# Side-chain replacements in a minibinder against bacterial lumazine synthase

The starting design was a 65-residue helical minibinder that lay against its target, bacterial 6,7-dimethyl-8-ribityllumazine synthase, through helix 2, helix 3 and the loop between them. All structures and effects described here were computed by structure prediction, and none was measured.

Target sequence: MAKVLQGRPRGEGVRVGIACARFNEFITKELLRGCVDELERHGVLPEAITVAWVPGSWELPLVCERLAASEAIDAVIALGCVIRGATAHFDYVAGEAAKGVAAASARTGKPVIFGVLTTDTIEQAVERAGTKAGNKGRDAAVAALEMVDLLEDLPE

Starting design: GPQRFGPTEEEVRAALAKAKAQGASKSEIRILRFILREVRDPAASIKLSDETVARYEALFREITR

Backbone model:
């Protein structure tokens, strides 16, 4: 039988950094609320959560890398909302944010979770920020904790 | 300000080594590592409530019994 490694989302003793984009704040504040609530429900102390607000999703990679590089932080979560407009701006911002967040994780060796909504419409974003399609901020919190737990079992 | 846990850095390091050798749970190891980081560098530590400090000290004693 194959050796199967799988993390559980346990928050006890975990310190989490969150970078949250202000653009589309009506939506991103709900992602943050769900994220913080979910972390706390899994045992993360409120005092062990650091939140940094940034202007938009373009700025997420810089702050995520800075947070992930800190010895005081075990996992990072990027929260944002990019809604498609009439131009290629959406693809550019969403793509660069996703690439930069992934790179921050690879460079620091810590989980840096991409909790950024990238949707075609405002309604789709609202659906995923605490209405009928759940809350991506909550999902990101669970993923962060699962990855912290998994990485402890992986070979160095 | 600095947080004060009762155990010294040396006591927490010994407890962590003992817990690892005895196969303590991942949550227990994480709590001990949390305490270790707090006692090793109090100037850079997270500001914790007295209630949280007491709870983690109780868990430390439970883990090291």

On binder helix 2, Lys26 formed salt bridges with target Asp149 and Asp153, and Arg30 with target Asp149 and Glu152. Further along, Ile31 rested on target Glu12, and Phe34 covered target Gly13, Arg15 and Leu45. Binder Arg37 and Glu38 paired with target Asp74 and Arg15, respectively. In the binder's loop, Ile46 and Leu48 lay against target Glu47. From helix 3, Thr52 and Tyr56 met target Leu45, with Thr52 also hydrogen-bonded to target Glu47.

Every replacement was made in the binder. Each variant was built from, and compared with, the best design up to that point, called the working design.

## Arg37Gln

With Arg37Gln, predicted binding held steady. On helix 2, the arginine had paired with target Asp74 while lying against the like-charged target Arg15. Glutamine kept the packing but gave up both the attraction and the repulsion, which may have offset each other. Binder Arg55 also gained a salt bridge to target Glu12. The replacement was not retained.

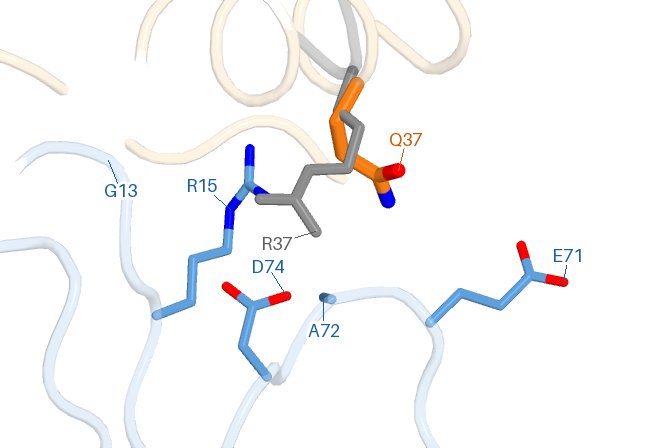
Arg37Gln near target Arg15 and Asp74, with the old side chain in gray, the new one in orange and target residues in blue. In every panel, a dashed line is a polar contact in that particular model; the discussion ignores those that don't recur across predictions.

## Ser25Pro + Ser45Phe

Carrying Ser25Pro + Ser45Phe, the binder was predicted to attach less firmly. Neither loop serine had made steady contact with the target, and the variant could not be placed reliably, so contacts did not explain the decline. Proline's rigidity or an exposed phenyl ring may have disturbed the loops. Both serines were kept.

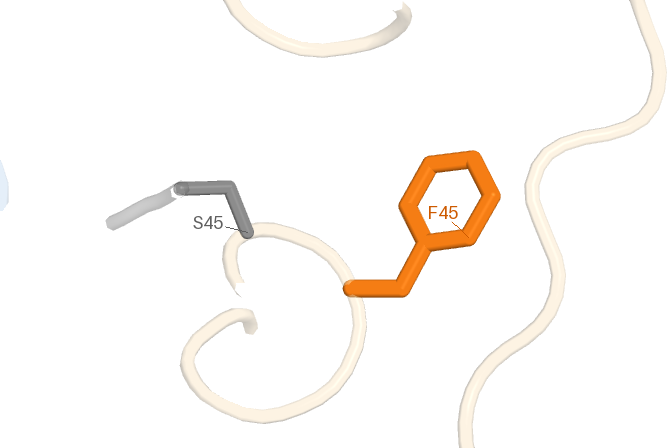
Ser45Phe, with the variant overlaid on the earlier pose and no target residue near enough to draw.

## Phe34Ala

Under Phe34Ala, computed affinity went down. The helix 2 ring had spread across target Gly13, Arg15 and Leu45, whereas the variant had no well-defined binding position. A methyl group probably buried too little of this patch, and phenylalanine stayed.

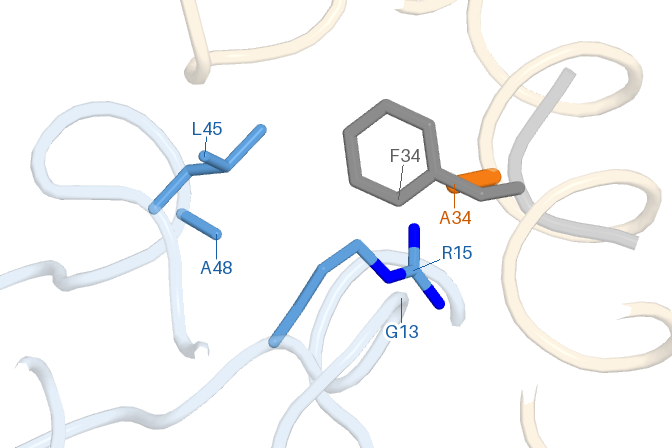
Phe34Ala with target Gly13, Arg15, Leu45 and Ala48.

## Ile31His + Glu38Trp

The Ile31His + Glu38Trp variant was modelled as the weaker binder and was set aside. On helix 2, Ile31 had leaned on target Glu12, and Glu38 had paired with target Arg15. The new arrangement was uncertain. Tryptophan could not supply that salt bridge, a plausible cost, but the histidine may also have contributed.

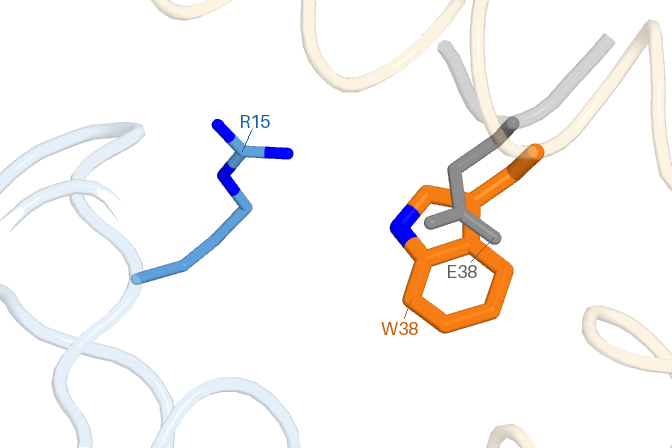
Glu38Trp beside target Arg15.

## Arg55Phe

With Arg55Phe, binding dropped in the model. The helix 3 arginine had only grazed target Leu45, and no trustworthy complex emerged for the variant. A flexible, positive side chain may have suited this edge of the interface, near target Glu12, better than a neutral ring. Arginine remained.

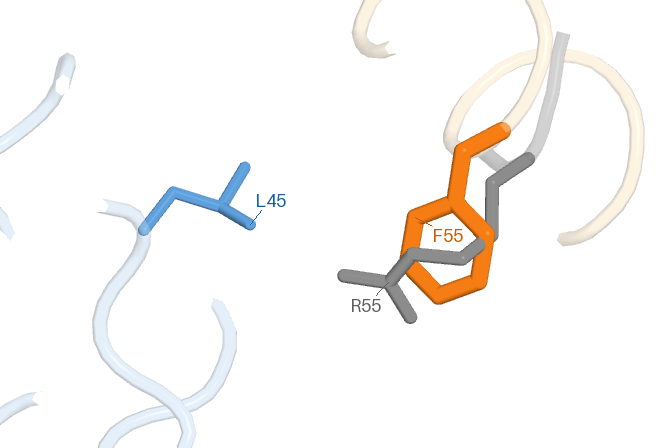
Arg55Phe beside target Leu45.

## Ile31Val

Carrying Ile31Val, the binder was expected to attach about as firmly as before. Isoleucine had packed against target Glu12, while the shorter valine only brushed target Glu12 and Gly13. Close packing at this helix 2 position therefore seemed to add little. The working design was unchanged.

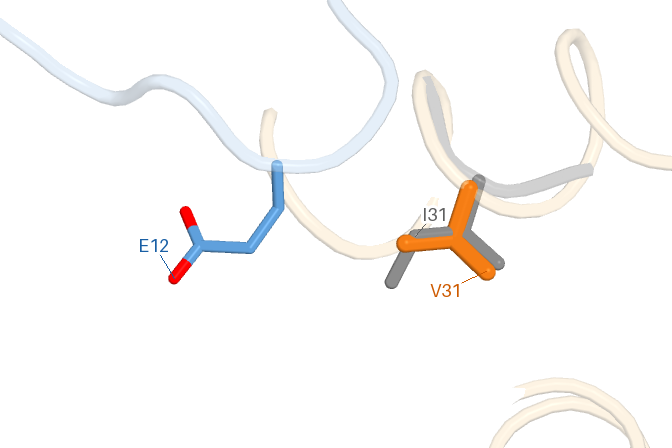
Ile31Val beside target Glu12.

## Lys26Gln + Ser49Arg

Under Lys26Gln + Ser49Arg, predicted affinity fell. Although close to the positive target Arg10, Lys26 had formed salt bridges with target Asp149 and Asp153 and a hydrogen bond to the Asp149 backbone. Loop residue Ser49 had lightly touched target Glu47. The variant's placement was unresolved. Removing a charge opposite the acidic helix was a likely cost, though not separable from the added arginine, and neither replacement was kept.

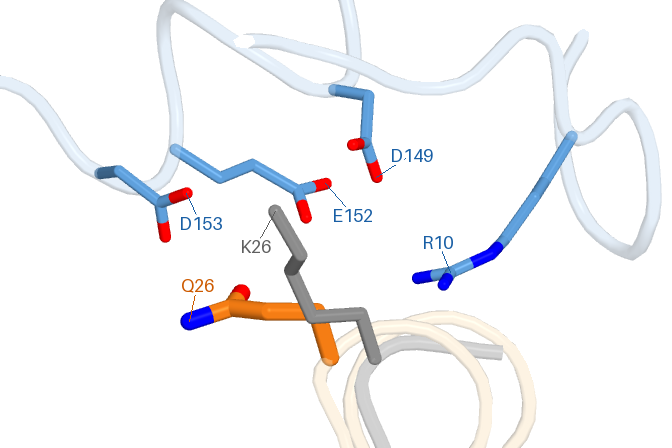
Lys26Gln, overlaid on the earlier pose, with target Arg10, Asp149, Glu152 and Asp153.

## Phe34Ser

The Phe34Ser variant was predicted to be the weaker binder and was discarded. As with alanine, no dependable binding position was found. A small polar side chain presumably could not replace the ring's cover of target Gly13, Arg15 and Leu45.

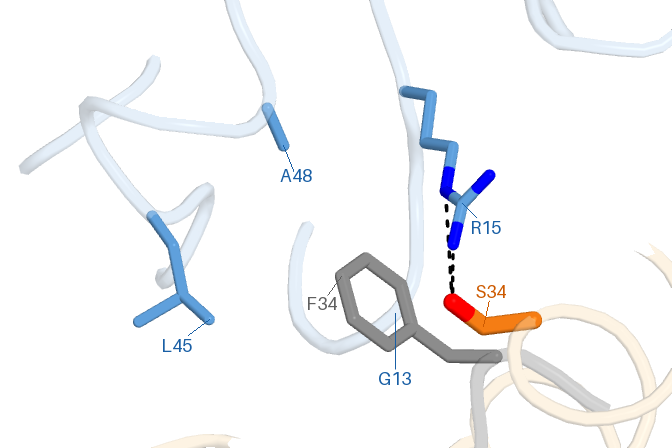
Phe34Ser with target Gly13, Arg15, Leu45 and Ala48.

## Arg55Glu + Tyr56Phe

With Arg55Glu + Tyr56Phe, modelled binding declined. Both helix 3 residues had met target Leu45, the tyrosine more closely, and the variant could not be positioned with confidence. Glutamate may have been repelled by target Glu12, or the tyrosine hydroxyl may have been missed. Neither replacement went forward.

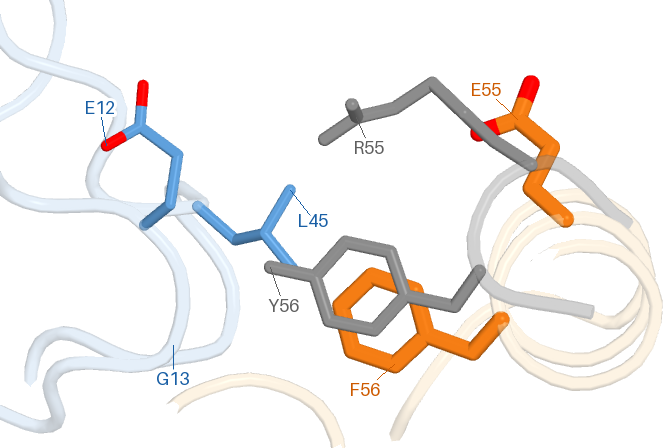
Arg55Glu + Tyr56Phe with target Glu12, Gly13 and Leu45.

## Ile46Gln + Ser49Asn

Carrying Ile46Gln + Ser49Asn, the binder was computed to hold less firmly. In its loop, Ile46 had rested on target Glu47 and Ala48, with Ser49 just reaching target Glu47. The variant's contacts could not be established. Lost nonpolar packing or an altered loop shape could have been responsible, and the pair was dropped.

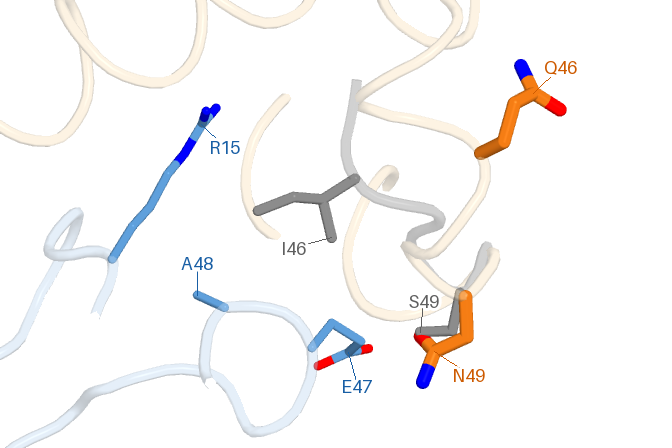
Ile46Gln + Ser49Asn, overlaid on the earlier pose, with target Arg15, Glu47 and Ala48.

## Thr52Ser

Under Thr52Ser, predicted affinity rose sharply. Like threonine, serine packed against target Leu45 and hydrogen-bonded to target Glu47. Elsewhere, binder Lys26 no longer sat close to target Arg10. These contacts did not readily explain so large a gain, although removing the branching methyl group may have let helix 3 settle more comfortably. This variant became the working design.

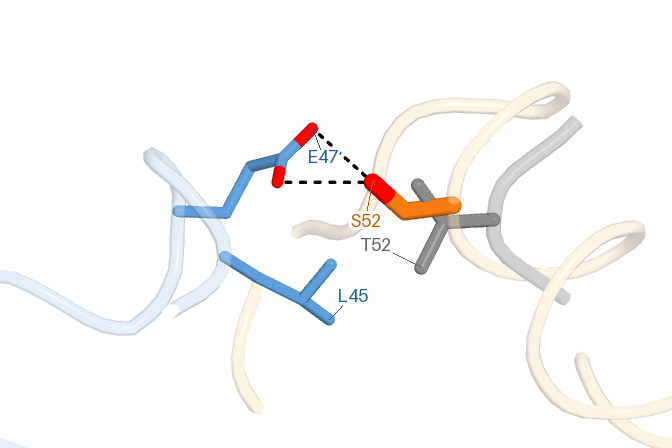
Thr52Ser with target Leu45 and Glu47.

## Phe34Asp

The Phe34Asp variant was predicted to be much the weaker binder and was not adopted. It had no convincing position on the target. Although aspartate could in principle pair with target Arg15, it probably made a poor substitute for a ring that also covered target Gly13 and Leu45.

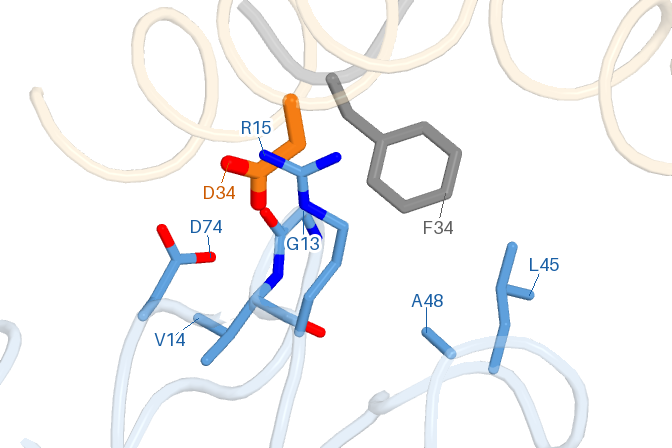
Phe34Asp, overlaid on the earlier pose, with target residues including Gly13, Arg15, Leu45 and Asp74.

## Leu16Ile + Arg55Lys

With Leu16Ile + Arg55Lys, computed binding rose. Position 16, on helix 1, made no steady target contact with either side chain. Arg55 had packed against target Leu45 in the working design, whereas lysine barely reached it. Unlike phenylalanine and glutamate, lysine preserved the positive charge, but the contacts did not explain the gain and neither replacement could be credited alone. Both entered the working design.

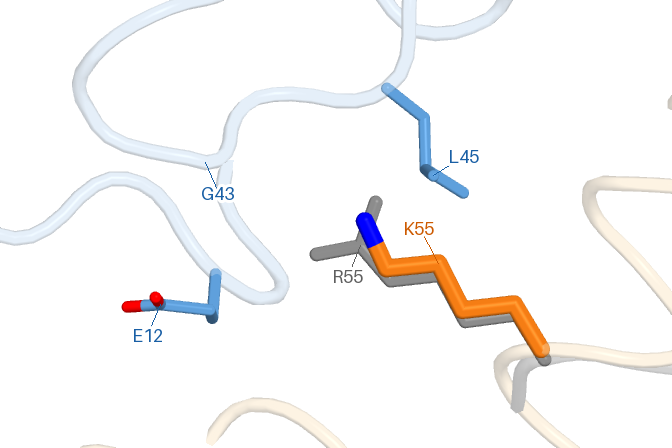
Arg55Lys with target Glu12, Gly43 and Leu45.

## Ser52Ala

Carrying Ser52Ala, the binder was predicted to attach less firmly. Alanine still packed against target Leu45 but lost the hydrogen bond to target Glu47. This suggested that the position needed a hydroxyl as well as a small side chain, and serine was retained.

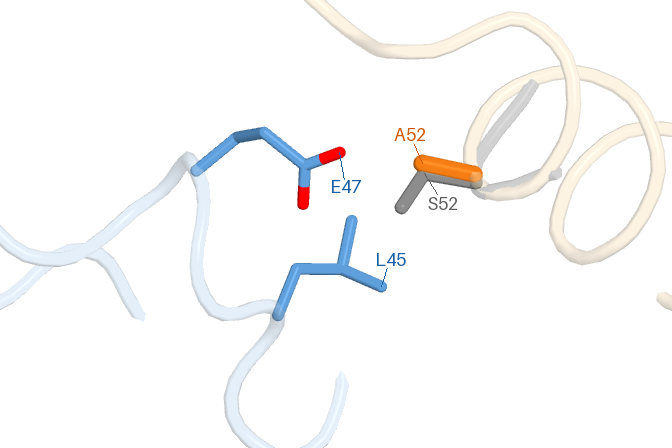
Ser52Ala with target Leu45 and Glu47.

## Leu48His

Under Leu48His, modelled affinity fell steeply. The loop leucine had packed against target Glu47, whereas histidine only skimmed target Leu45 and Glu47. The salt bridge between binder Glu38 and target Arg15 also disappeared, suggesting that the flat, polar ring had unsettled more than its immediate surroundings. Leucine was kept.

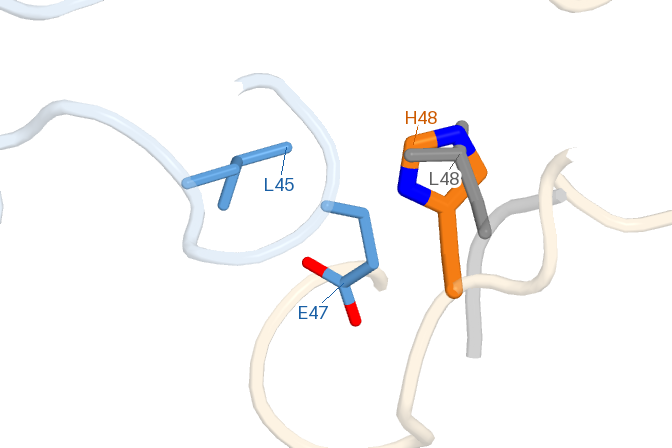
Leu48His with target Leu45 and Glu47.

## Leu59Val

The Leu59Val variant was computed to be the stronger binder and became the working design. Neither side chain at this helix 3 position made steady target contact. However, binder Ser27 gained packing and a hydrogen bond with target Glu12, while binder Lys26 again approached target Arg10 and stopped packing against target Asp153. The smaller valine may have acted indirectly, by shifting how the binder's helices sat.

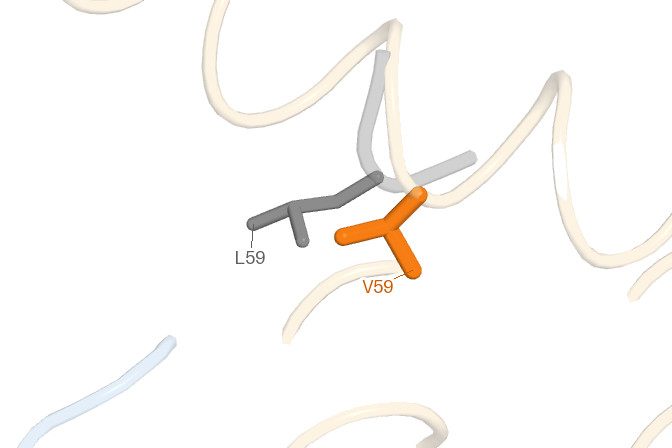
Leu59Val, with no target residue near enough to draw.

## Lys47Pro + Ser52Thr

With Lys47Pro + Ser52Thr, predicted binding dropped sharply. At binder loop position 47, lysine and proline alike only grazed target Glu47. Threonine kept the packing against target Leu45 but, unlike in the starting design, made no hydrogen bond to target Glu47. Hydrogen bonds from binder Ser49 to target Glu47, and from binder Tyr56 to the target Gly13 backbone, were also lost. The decline fitted the earlier preference for serine, although proline may also have distorted the loop. The pair was not retained.

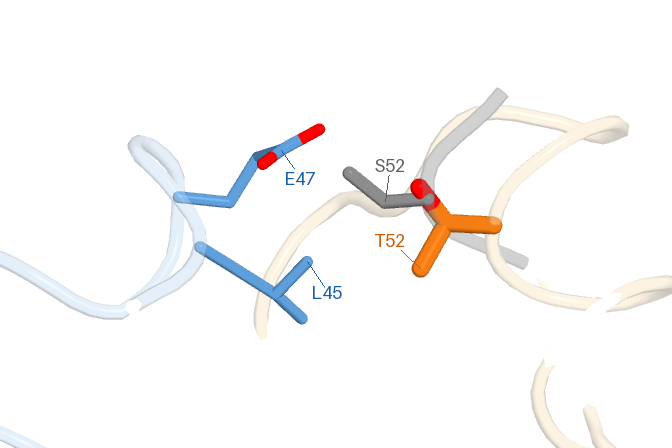
Ser52Thr with target Leu45 and Glu47.

## Phe34Val

Carrying Phe34Val, the binder was expected to attach far less firmly. Phenylalanine had by then spanned target Gly13, Arg15, Leu45 and Ala48, of which valine reached only Gly13. Binder Arg30 gained contact with target Val14, but binder Glu38 lost its salt bridge to target Arg15 and binder Tyr56 its packing against target Gly13. Nonpolar character without the ring's breadth was apparently insufficient, and phenylalanine stayed.

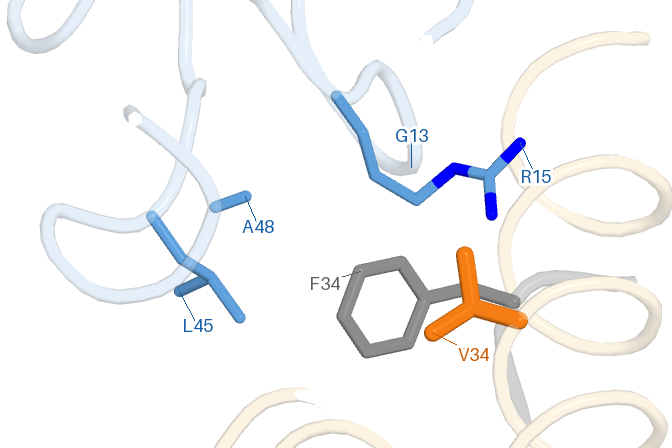
Phe34Val with target Gly13, Arg15, Leu45 and Ala48.

## The resulting design

The best design overall carried Leu16Ile + Thr52Ser + Arg55Lys + Leu59Val. It was predicted to bind far better than the starting design, with a confidently modelled interface.

Final sequence: GPQRFGPTEEEVRAAIAKAKAQGASKSEIRILRFILREVRDPAASIKLSDESVAKYEAVFREITR

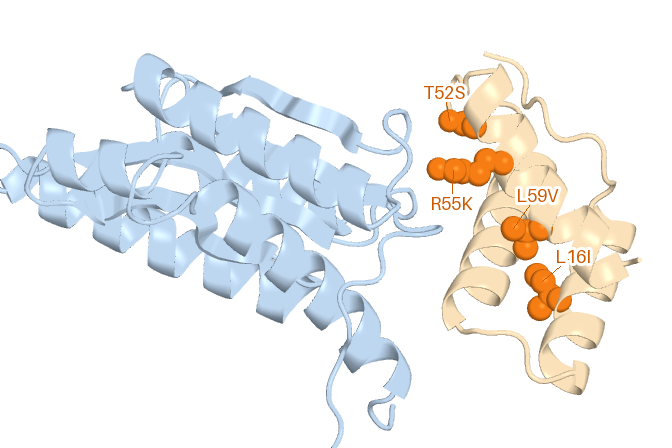
The final complex, with the target in pale blue, the binder in pale orange and side chains that differ from the start as orange spheres.

## What the predictions favored at this site

The predictions favored a broad hydrophobic side chain at binder position 34, covering target Gly13, Arg15, Leu45 and Ala48; alanine, serine, aspartate and valine all fell short of phenylalanine. Around target Leu45 and Glu47, they favored a small, unbranched hydrogen-bond donor at binder position 52 and leucine over histidine at position 48. Binder Ile46, Ser49 and Tyr56 supplied further packing or hydrogen bonds, but were replaced only in paired changes.

Complementary charges flanked this patch, with binder Lys26, Arg30 and Arg33 facing the target's acidic Asp149, Glu152 and Asp153, and binder Glu38 facing target Arg15. None of these was replaced alone, so their individual importance remained an inference. The predictions also leaned toward a positive residue at binder position 55 and valine at the noncontacting position 59, while tolerating valine at 31 and glutamine at 37.

The changes to avoid, according to the models, were shrinking Phe34, removing the Ser52 hydroxyl or adding a branch beside it, and placing a ring at position 48 or 55. Loop prolines and the loss of charge at 26 or 38 also warranted caution, though they appeared only alongside other replacements.